Nanobody mutations against a PhnB-like protein

A methionine on one strand of the target, a PhnB-like domain-containing protein from Bacillales, lies beneath the aromatic side chains of the starting nanobody. Neighbouring strands and loops make up most of the surrounding site. All structures and outcomes here are computed, so effects on binding are plausible predictions rather than measurements.

Target sequence: MGIQLNPYLMSTDAKGQANFYVEALGGEILTLKTYGETPGTPEAIKDKVMHLAVKVAGSNMLMMSDTLEQTPVNTSISLALTYDNEEEAKEIYAKLGEGGEFKHPFEKQVWGEYYGDLVDKYGVTWMVTAP

Starting nanobody: QWQLVESGGGLVQAGGSLRLSCTASGFSVSTYFMGWYRQTAGNEREWVAFINFVGGTAYADSVKGRFTISRDNAKNTVYLQMNSLKPEDTAVYYCAAYQFPGDGEYEYWGQGTPVTVSS

Here is the predicted structure of the unmutated complex.
């Protein structure tokens, strides 16, 4: 296999978040393993996601885990989507922002491109562009 | 080429402490979900502790407050510090590692290290 780079997200509801992205961006969950799939896991964490991989927005893969106790918090990364079509990008921007916060409205910029950004309902920052 | 090797087990009196080590070769523990499990004769293997690659931890209720899992990336080693040991902690302790490259899933186990806690 060649070199791969995949964003890895920590979530309090990784399965719900992955499904939300599939609905908004298109795609599918490729793999999902819970802590309950390991021996003797207690009821309290049995359904927590140890790992999932989800393909969204074409062939892009995101990975996620549910947080455990004492998980560090970090929010310095944003995800950027580049679309070929501003109408599709506007629809994606609106869908991703449902339940979240629209920061910069999706509109044509002085340099000629459409741009907007938002924080989704899971706390992830997205930047959406189109020509 | 990959290996997980547990060490640090032995005989200890109740109330004592042991530190188990799980050292990896052939891969880096920094990118893996690492766990400790234990098994008594005639019983199923049970979960003890996990540490994920960002330092989040979880513990079985029976060991919470007494056991601490930690990771030392420089030594490629995961530890289980076991304090206030009880006879009920007597078991063979296993280290496990999980990795999910791409859409794959890989699971590795050590051969175990026995711990006996005498009353």
């Amino acid at each position: 296999m060649g070199i791969q780079l995949n964003p890895y997200l920590m979530s309090t509801d990784a399965k719900g978040q992955a499904n939300f992205y599939v609905e908004a961006l298109g795609g599918e969950i490729l793999t999902l393993k819970t802590y309950g799939e390991t021996p003797g896991t207690p009821e309290a964490i049995k359904d927590k996601v140890m790992h999932l991989a989800v393909k969204v927005a074409g062939s892009n893969m995101l990975m996620m885990s549910d947080t455990l106790e004492q998980t560090p918090v970090n929010t310095s990364i944003s995800l950027a989507l580049t679309y070929d079509n501003e109408e599709e990008a506007k629809e994606i921007y609106a869908k991703l922002g449902e339940g979240g916060e629209f920061k910069h409205p999706f509109e044509k910029q002085v340099w000629g491109e459409y741009y907007g950004d938002l924080v989704d309902k899971y706390g992830v920052t997205w930047m959406v562009t189109a020509p | 080429q990959w290996q997980l090797v547990e060490s640090g087990g032995g005989l200890v009196q109740a109330g004592g402490s042991l530190r188990l080590s799980c050292t990896a070769s052939g891969f880096s523990v920094s990118t893996y979900f690492m766990g400790w499990y234990r098994q008594t004769a005639g019983n199923e293997r049970e979960w003890v502790a996990f540490i994920n690659f960002v330092g989040g931890t979880a513990y079985a209720d029976s060991v919470k407050g007494r056991f601490t899992i930690s990771r030392d990336n420089a030594k490629n080693t995961v530890y289980l510090q076991m304090n206030s040991l009880k006879p009920e902690d007597t078991a063979v302790y296993y280290c496990a590692a999980y990795q999910f490259p791409g859409d794959g899933e890989y699971e590795y186990w050590g051969q175990g290290t026995p711990v006996t806690v005498s009353s």

Numbering runs sequentially along each chain and follows no antibody scheme. Target residues are marked as such, and all others belong to the nanobody. Each design is compared with its parent, the best design so far.

1. Q: How does N52D, in CDR2, compare with the start? A: It ranks higher and becomes the parent. N52 only grazes target M10 and L68, whereas D52 rests against that leucine. F53 also gains contact with target M10, while T57 loses a backbone hydrogen bond to target E69. The similarly sized but charged side chain may seat the loop better.

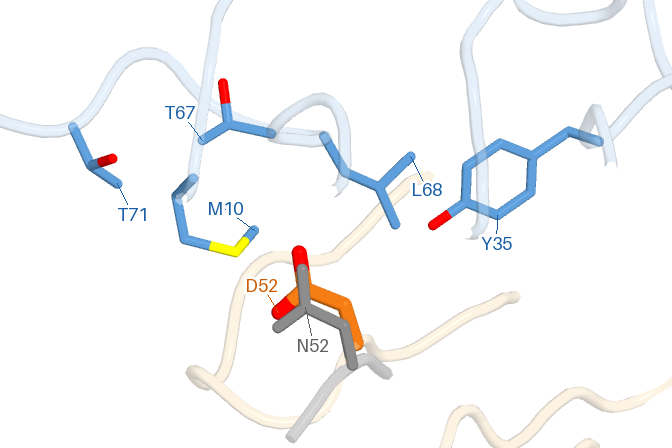
N52D beside target M10, Y35 and L68, with the old side chain gray, the new one orange and target residues blue. Throughout, dashed lines are the polar contacts of just the one model drawn; the text counts only contacts that most of the models share.

2. Q: What follows from F50S and T57Y in CDR2, with G102Y in CDR3? A: The design ranks lower. Serine gives up the packing of F50 against target Y35, M50 and L68. Y57 keeps only a backbone hydrogen bond to target E69 and meets target Q70, while Y102 reaches target Q4 and M61. Losing the ring at 50 may outweigh these additions, but no mutation is tested alone.

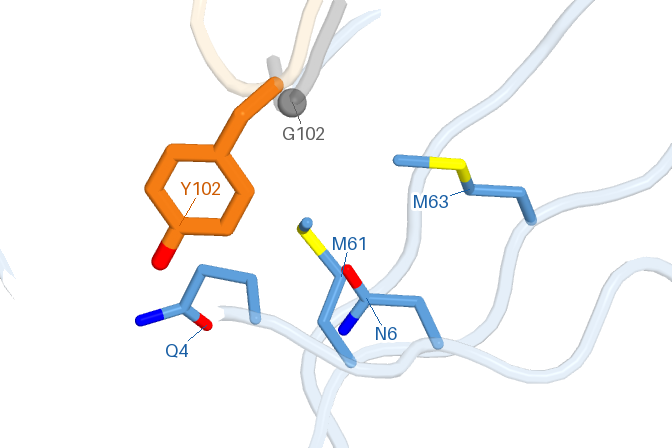
G102Y with target Q4, N6, M61 and M63.

3. Q: How do F53V and G56V in CDR2 fare with G102M in CDR3? A: Together they rank lower. V53 keeps contact with target Y8 but loses target M10, V56 adds little, and M102 meets target M61. T57 loses a hydrogen bond to target E69, and E105 now lies near the like-charged target E37. Either shift could contribute.

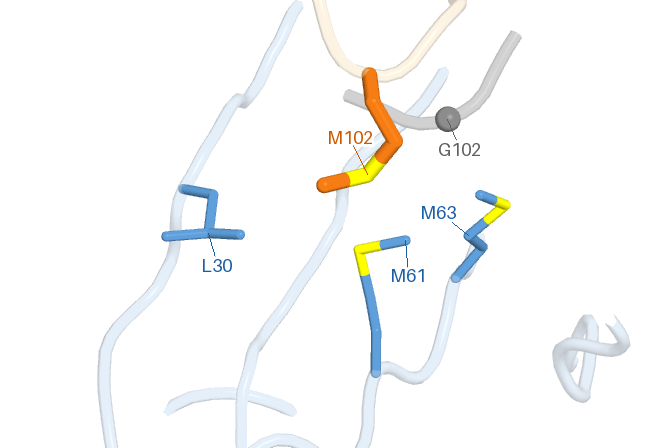
G102M with target L30, M61 and M63.

4. Q: What does the extra hydroxyl of F50Y do in CDR2? A: The ranking is about level, and the parent stays. Tyrosine keeps target Y35 and M50, trades target L68 for T38 and I45, and hydrogen-bonds to that threonine. An added hydrogen bond need not help, perhaps because both partners must first shed water.

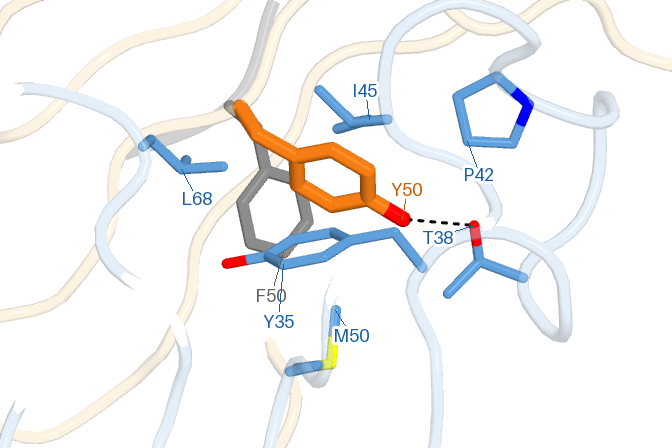
F50Y with target Y35, T38, I45 and M50.

5. Q: What happens when E105R reverses a charge in CDR3? A: The design ranks far lower. E105 lies against target K33 and forms a salt bridge with it. The mutant cannot be placed reliably on the target, so its contacts are unknown, but arginine presumably replaces attraction with repulsion.

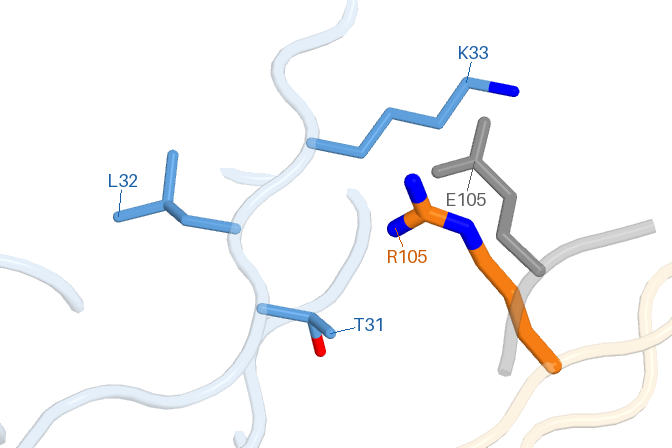
E105R with target T31, L32 and K33.

6. Q: Where does F100Y, in CDR3, rank? A: Lower than the parent. Either ring lies against target K33, M50 and H51, but Y98 now loses its contact with the lysine. The hydroxyl may disturb the fit of the neighbouring rings.

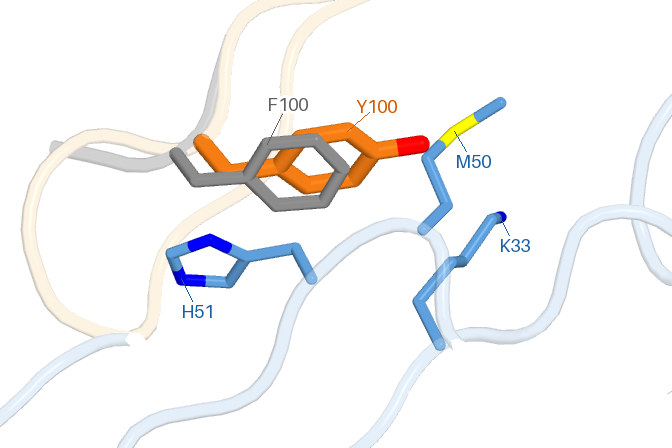
F100Y with target K33, M50 and H51.

7. Q: What about F100D at the same position? A: This ranks far lower, and no dependable arrangement of the complex emerges. A short, charged side chain probably cannot replace a ring that covers target M50, H51 and K33.

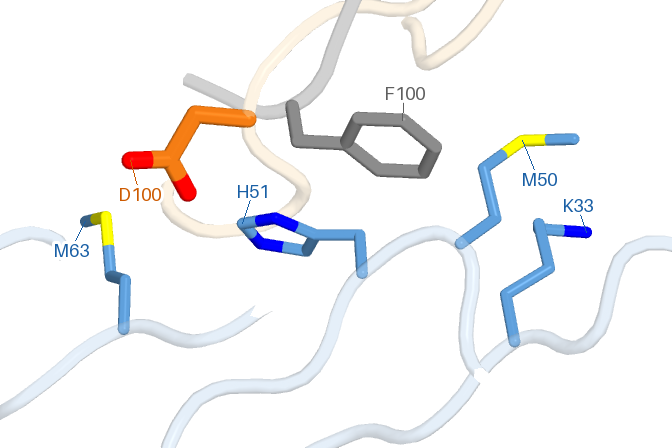
F100D with target K33, M50, H51 and M63.

8. Q: How do Y32S in CDR1, F50H in CDR2 and D103T in CDR3 fare together? A: They rank higher, and all are carried forward. Position 32 has no stable target contact before or after. H50 keeps target Y35 but lets go of target M50 and L68, while T103 settles against target L30, which aspartate only brushed. W47 gains a hydrogen bond to target T38, A58 meets target I45, and F53 leaves target M10. The benefit cannot be assigned to any one mutation.

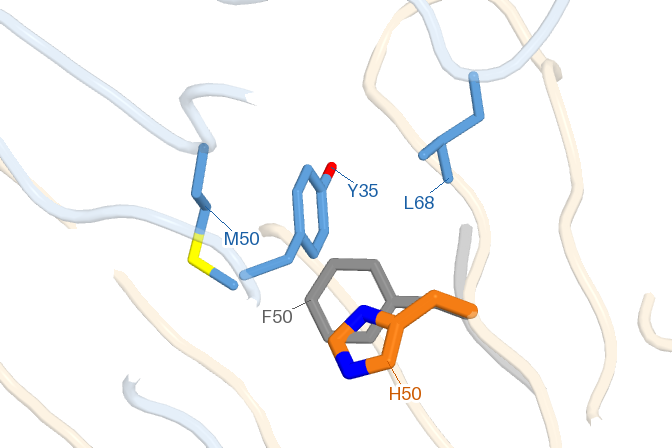
F50H with target Y35, M50 and L68.

9. Q: What comes of F53P, V54G and G56L, all in CDR2? A: The result ranks lower. Positions 53 and 54 lose their respective contacts with target Y8 and M10, and W47 loses its hold on target T38, G40 and T41. L56 reaches target T67 and Q70, apparently too little to compensate. Proline and glycine may also reshape the loop.

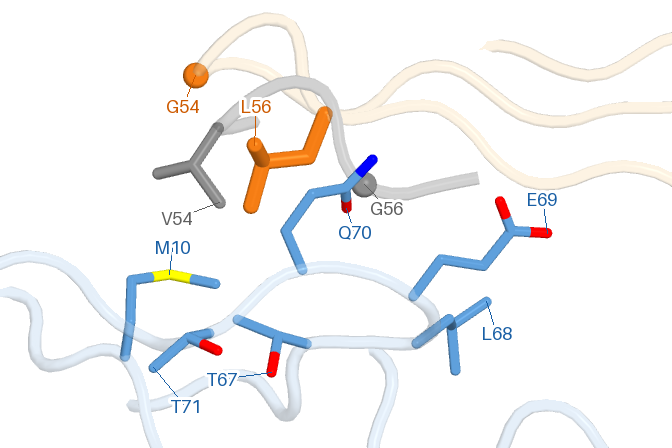
G56L and V54G with target M10, T67 and Q70.

10. Q: How does the nonpolar replacement D52L do in CDR2? A: It ranks lower. In this parent, D52 touches target L68 and hydrogen-bonds to its backbone. A leucine side chain cannot make that bond and only skims target M10, Y35, S65 and D66. W47 again loses contacts, suggesting that the aspartate helps position more than its own loop.

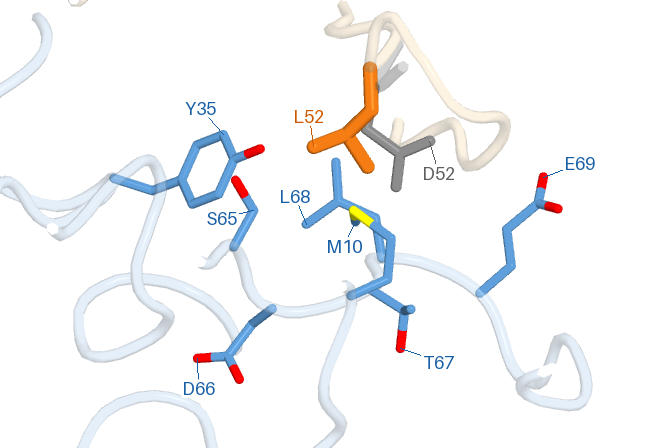
D52L with target M10, Y35, S65, D66 and L68.

11. Q: What is the effect of F33Y in CDR1, with F53L and G56S in CDR2? A: The combination ranks lower. Y33 keeps the packing against target M50 and S65 and adds hydrogen bonds to target Y8, S65 and the M50 backbone. L53 retains target Y8, and S56 meets target L68 and E69. Only the contact of A58 with target I45 is lost, so the contacts do not readily explain the outcome.

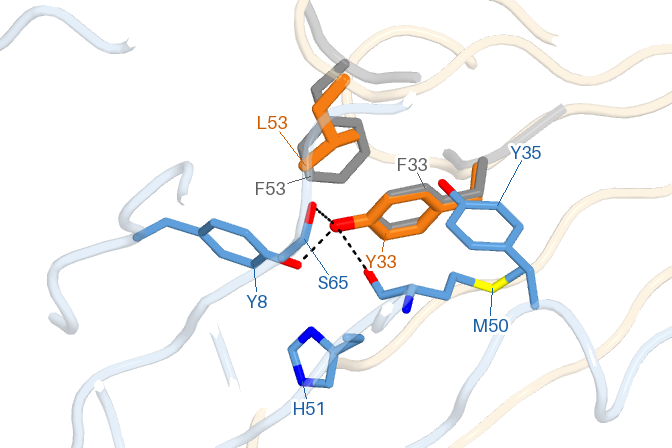
F33Y and F53L with target Y8, M50 and S65.

12. Q: Where does T103V, swapping a hydroxyl for a methyl in CDR3, rank? A: About even with the parent, which is retained. Valine keeps target L30 and adds target T31, and the G102 backbone hydrogen-bonds to target H51. The threonine hydroxyl therefore seems dispensable.

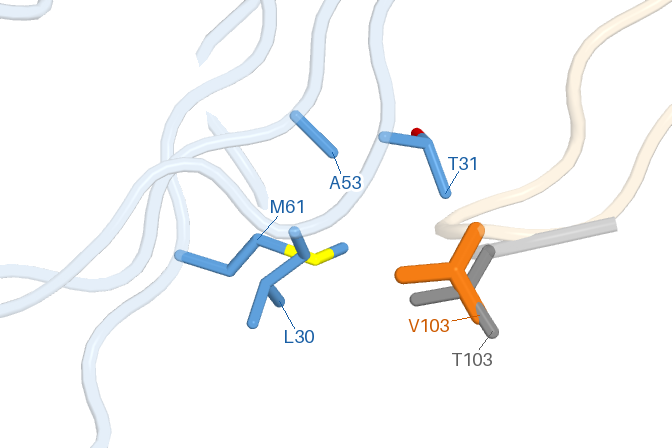
T103V with target L30, T31, A53 and M61.

13. Q: How does F53L fare alone in CDR2? A: It ranks higher and gives the new parent. Both side chains lie against target Y8, so the contacts leave the gain unexplained. The result does suggest that design 11 suffers from F33Y, G56S or the combination, rather than from leucine alone.

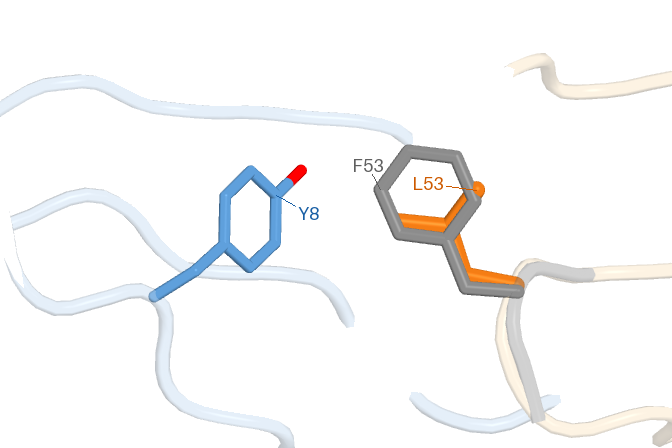
F53L with target Y8.

14. Q: What happens when G56Y adds a ring to CDR2? A: The design ranks lower. Glycine scarcely reaches the target, whereas tyrosine lies along target T67, L68, E69 and T71 and hydrogen-bonds to the last. However, T57 loses its hydrogen bond to target E69. Glycine may permit a loop shape that side chains disturb, consistent with designs 3, 9 and 11.

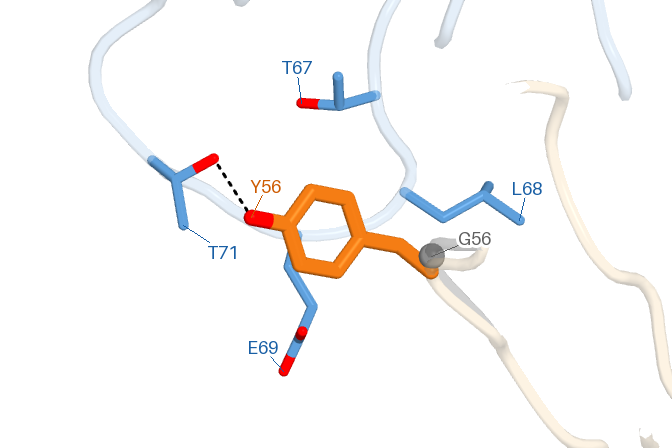
G56Y with target T67, L68, E69 and T71.

15. Q: How do L53A and T57I in CDR2 combine with E105N in CDR3? A: They rank far lower. A53 no longer reaches target Y8, I57 lacks the hydrogen bond to target E69, and neutral N105 cannot form the salt bridge to target K33. W47 also loses contacts with target T38, P39 and G40. The lost charge pair is a likely contributor, given design 5, but is not isolated here.

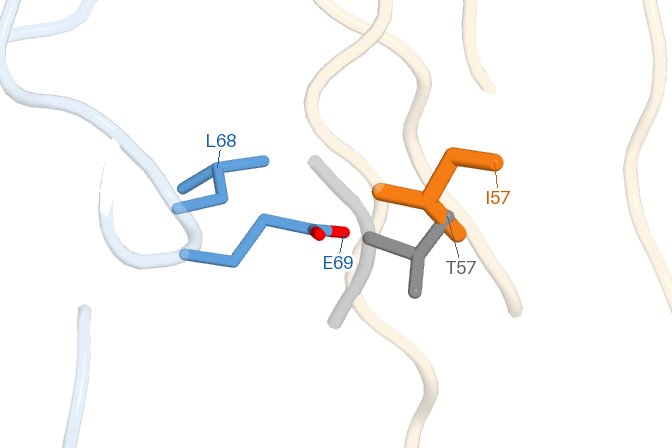
T57I with target L68 and E69.

16. Q: What does F100V do in CDR3? A: It ranks lower. Valine keeps target H51 but loses target K33 and M50. W47 loses contacts with target T38 and P39, and T57 now bonds to target E69 through its backbone instead. Being nonpolar seems insufficient here without the reach of a ring.

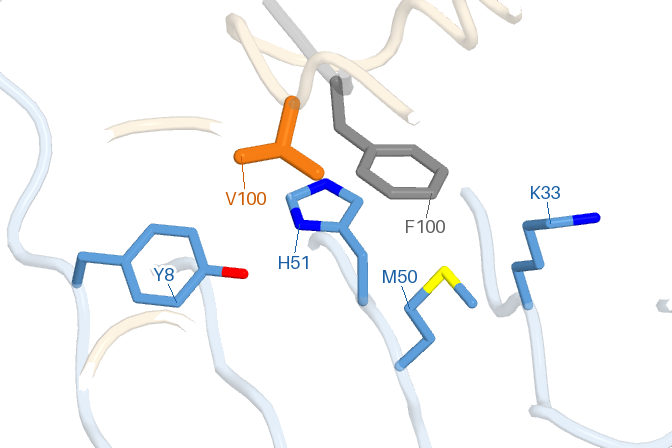
F100V with target Y8, K33, M50 and H51.

17. Q: What results from I51N and T57Y in CDR2, with Y98S in CDR3? A: The design ranks far lower and has no trustworthy placement on the target. In the parent, I51 only brushes target L68, T57 hydrogen-bonds to target E69, and Y98 covers target K33, T38 and M50. Removing that ring could open a gap, and a polar residue at 51 could unsettle the nanobody itself, but these effects cannot be separated.

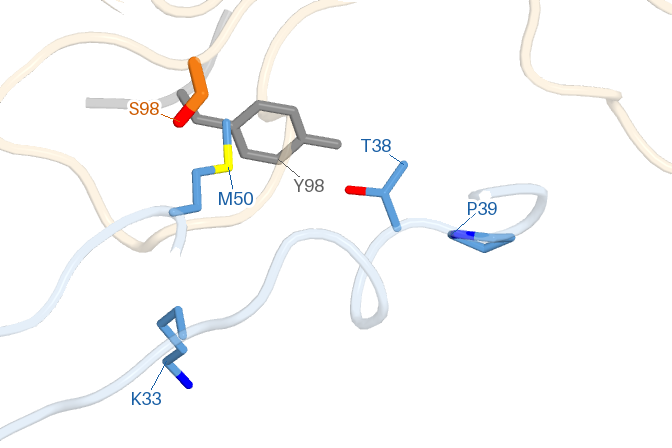
Y98S with target K33, T38, P39 and M50.

The best overall is design 13, carrying Y32S, F50H, N52D, F53L and D103T. It ranks far higher than the start, and its interface is predicted with moderate confidence.

Final nanobody: QWQLVESGGGLVQAGGSLRLSCTASGFSVSTSFMGWYRQTAGNEREWVAHIDLVGGTAYADSVKGRFTISRDNAKNTVYLQMNSLKPEDTAVYYCAAYQFPGTGEYEYWGQGTPVTVSS

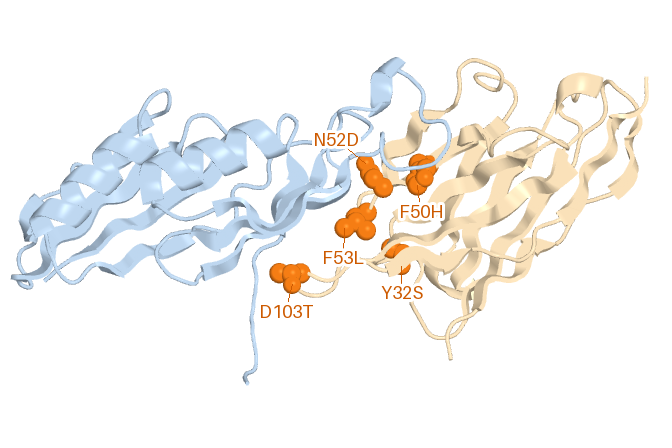
The whole final complex, with the target pale blue, the nanobody pale orange and side chains that differ from the start as orange spheres.

Against this target, the predictions favor aromatic cover for target M50 from F33, Y98 and F100, with acidic E105 paired to target K33. At 100, phenylalanine is preferred to tyrosine, valine and especially aspartate. Framework residues Y37, W47 and W109, never varied here, hold the target loop around P39 in the model.

In CDR2, the predictions favor a ring at 50 against target Y35, aspartate at 52 by the backbone of target L68, and leucine at 53 against target Y8. They also support keeping V54 on target M10, glycine at 56 and T57 bonded to target E69, though 54 and 57 change only in combinations. Threonine or valine suits CDR3 position 103 beside target L30. The changes to avoid, as expected to weaken binding, are a positive charge at 105, loss of the central rings, leucine at 52 and bulk at 56, even when that bulk adds contacts.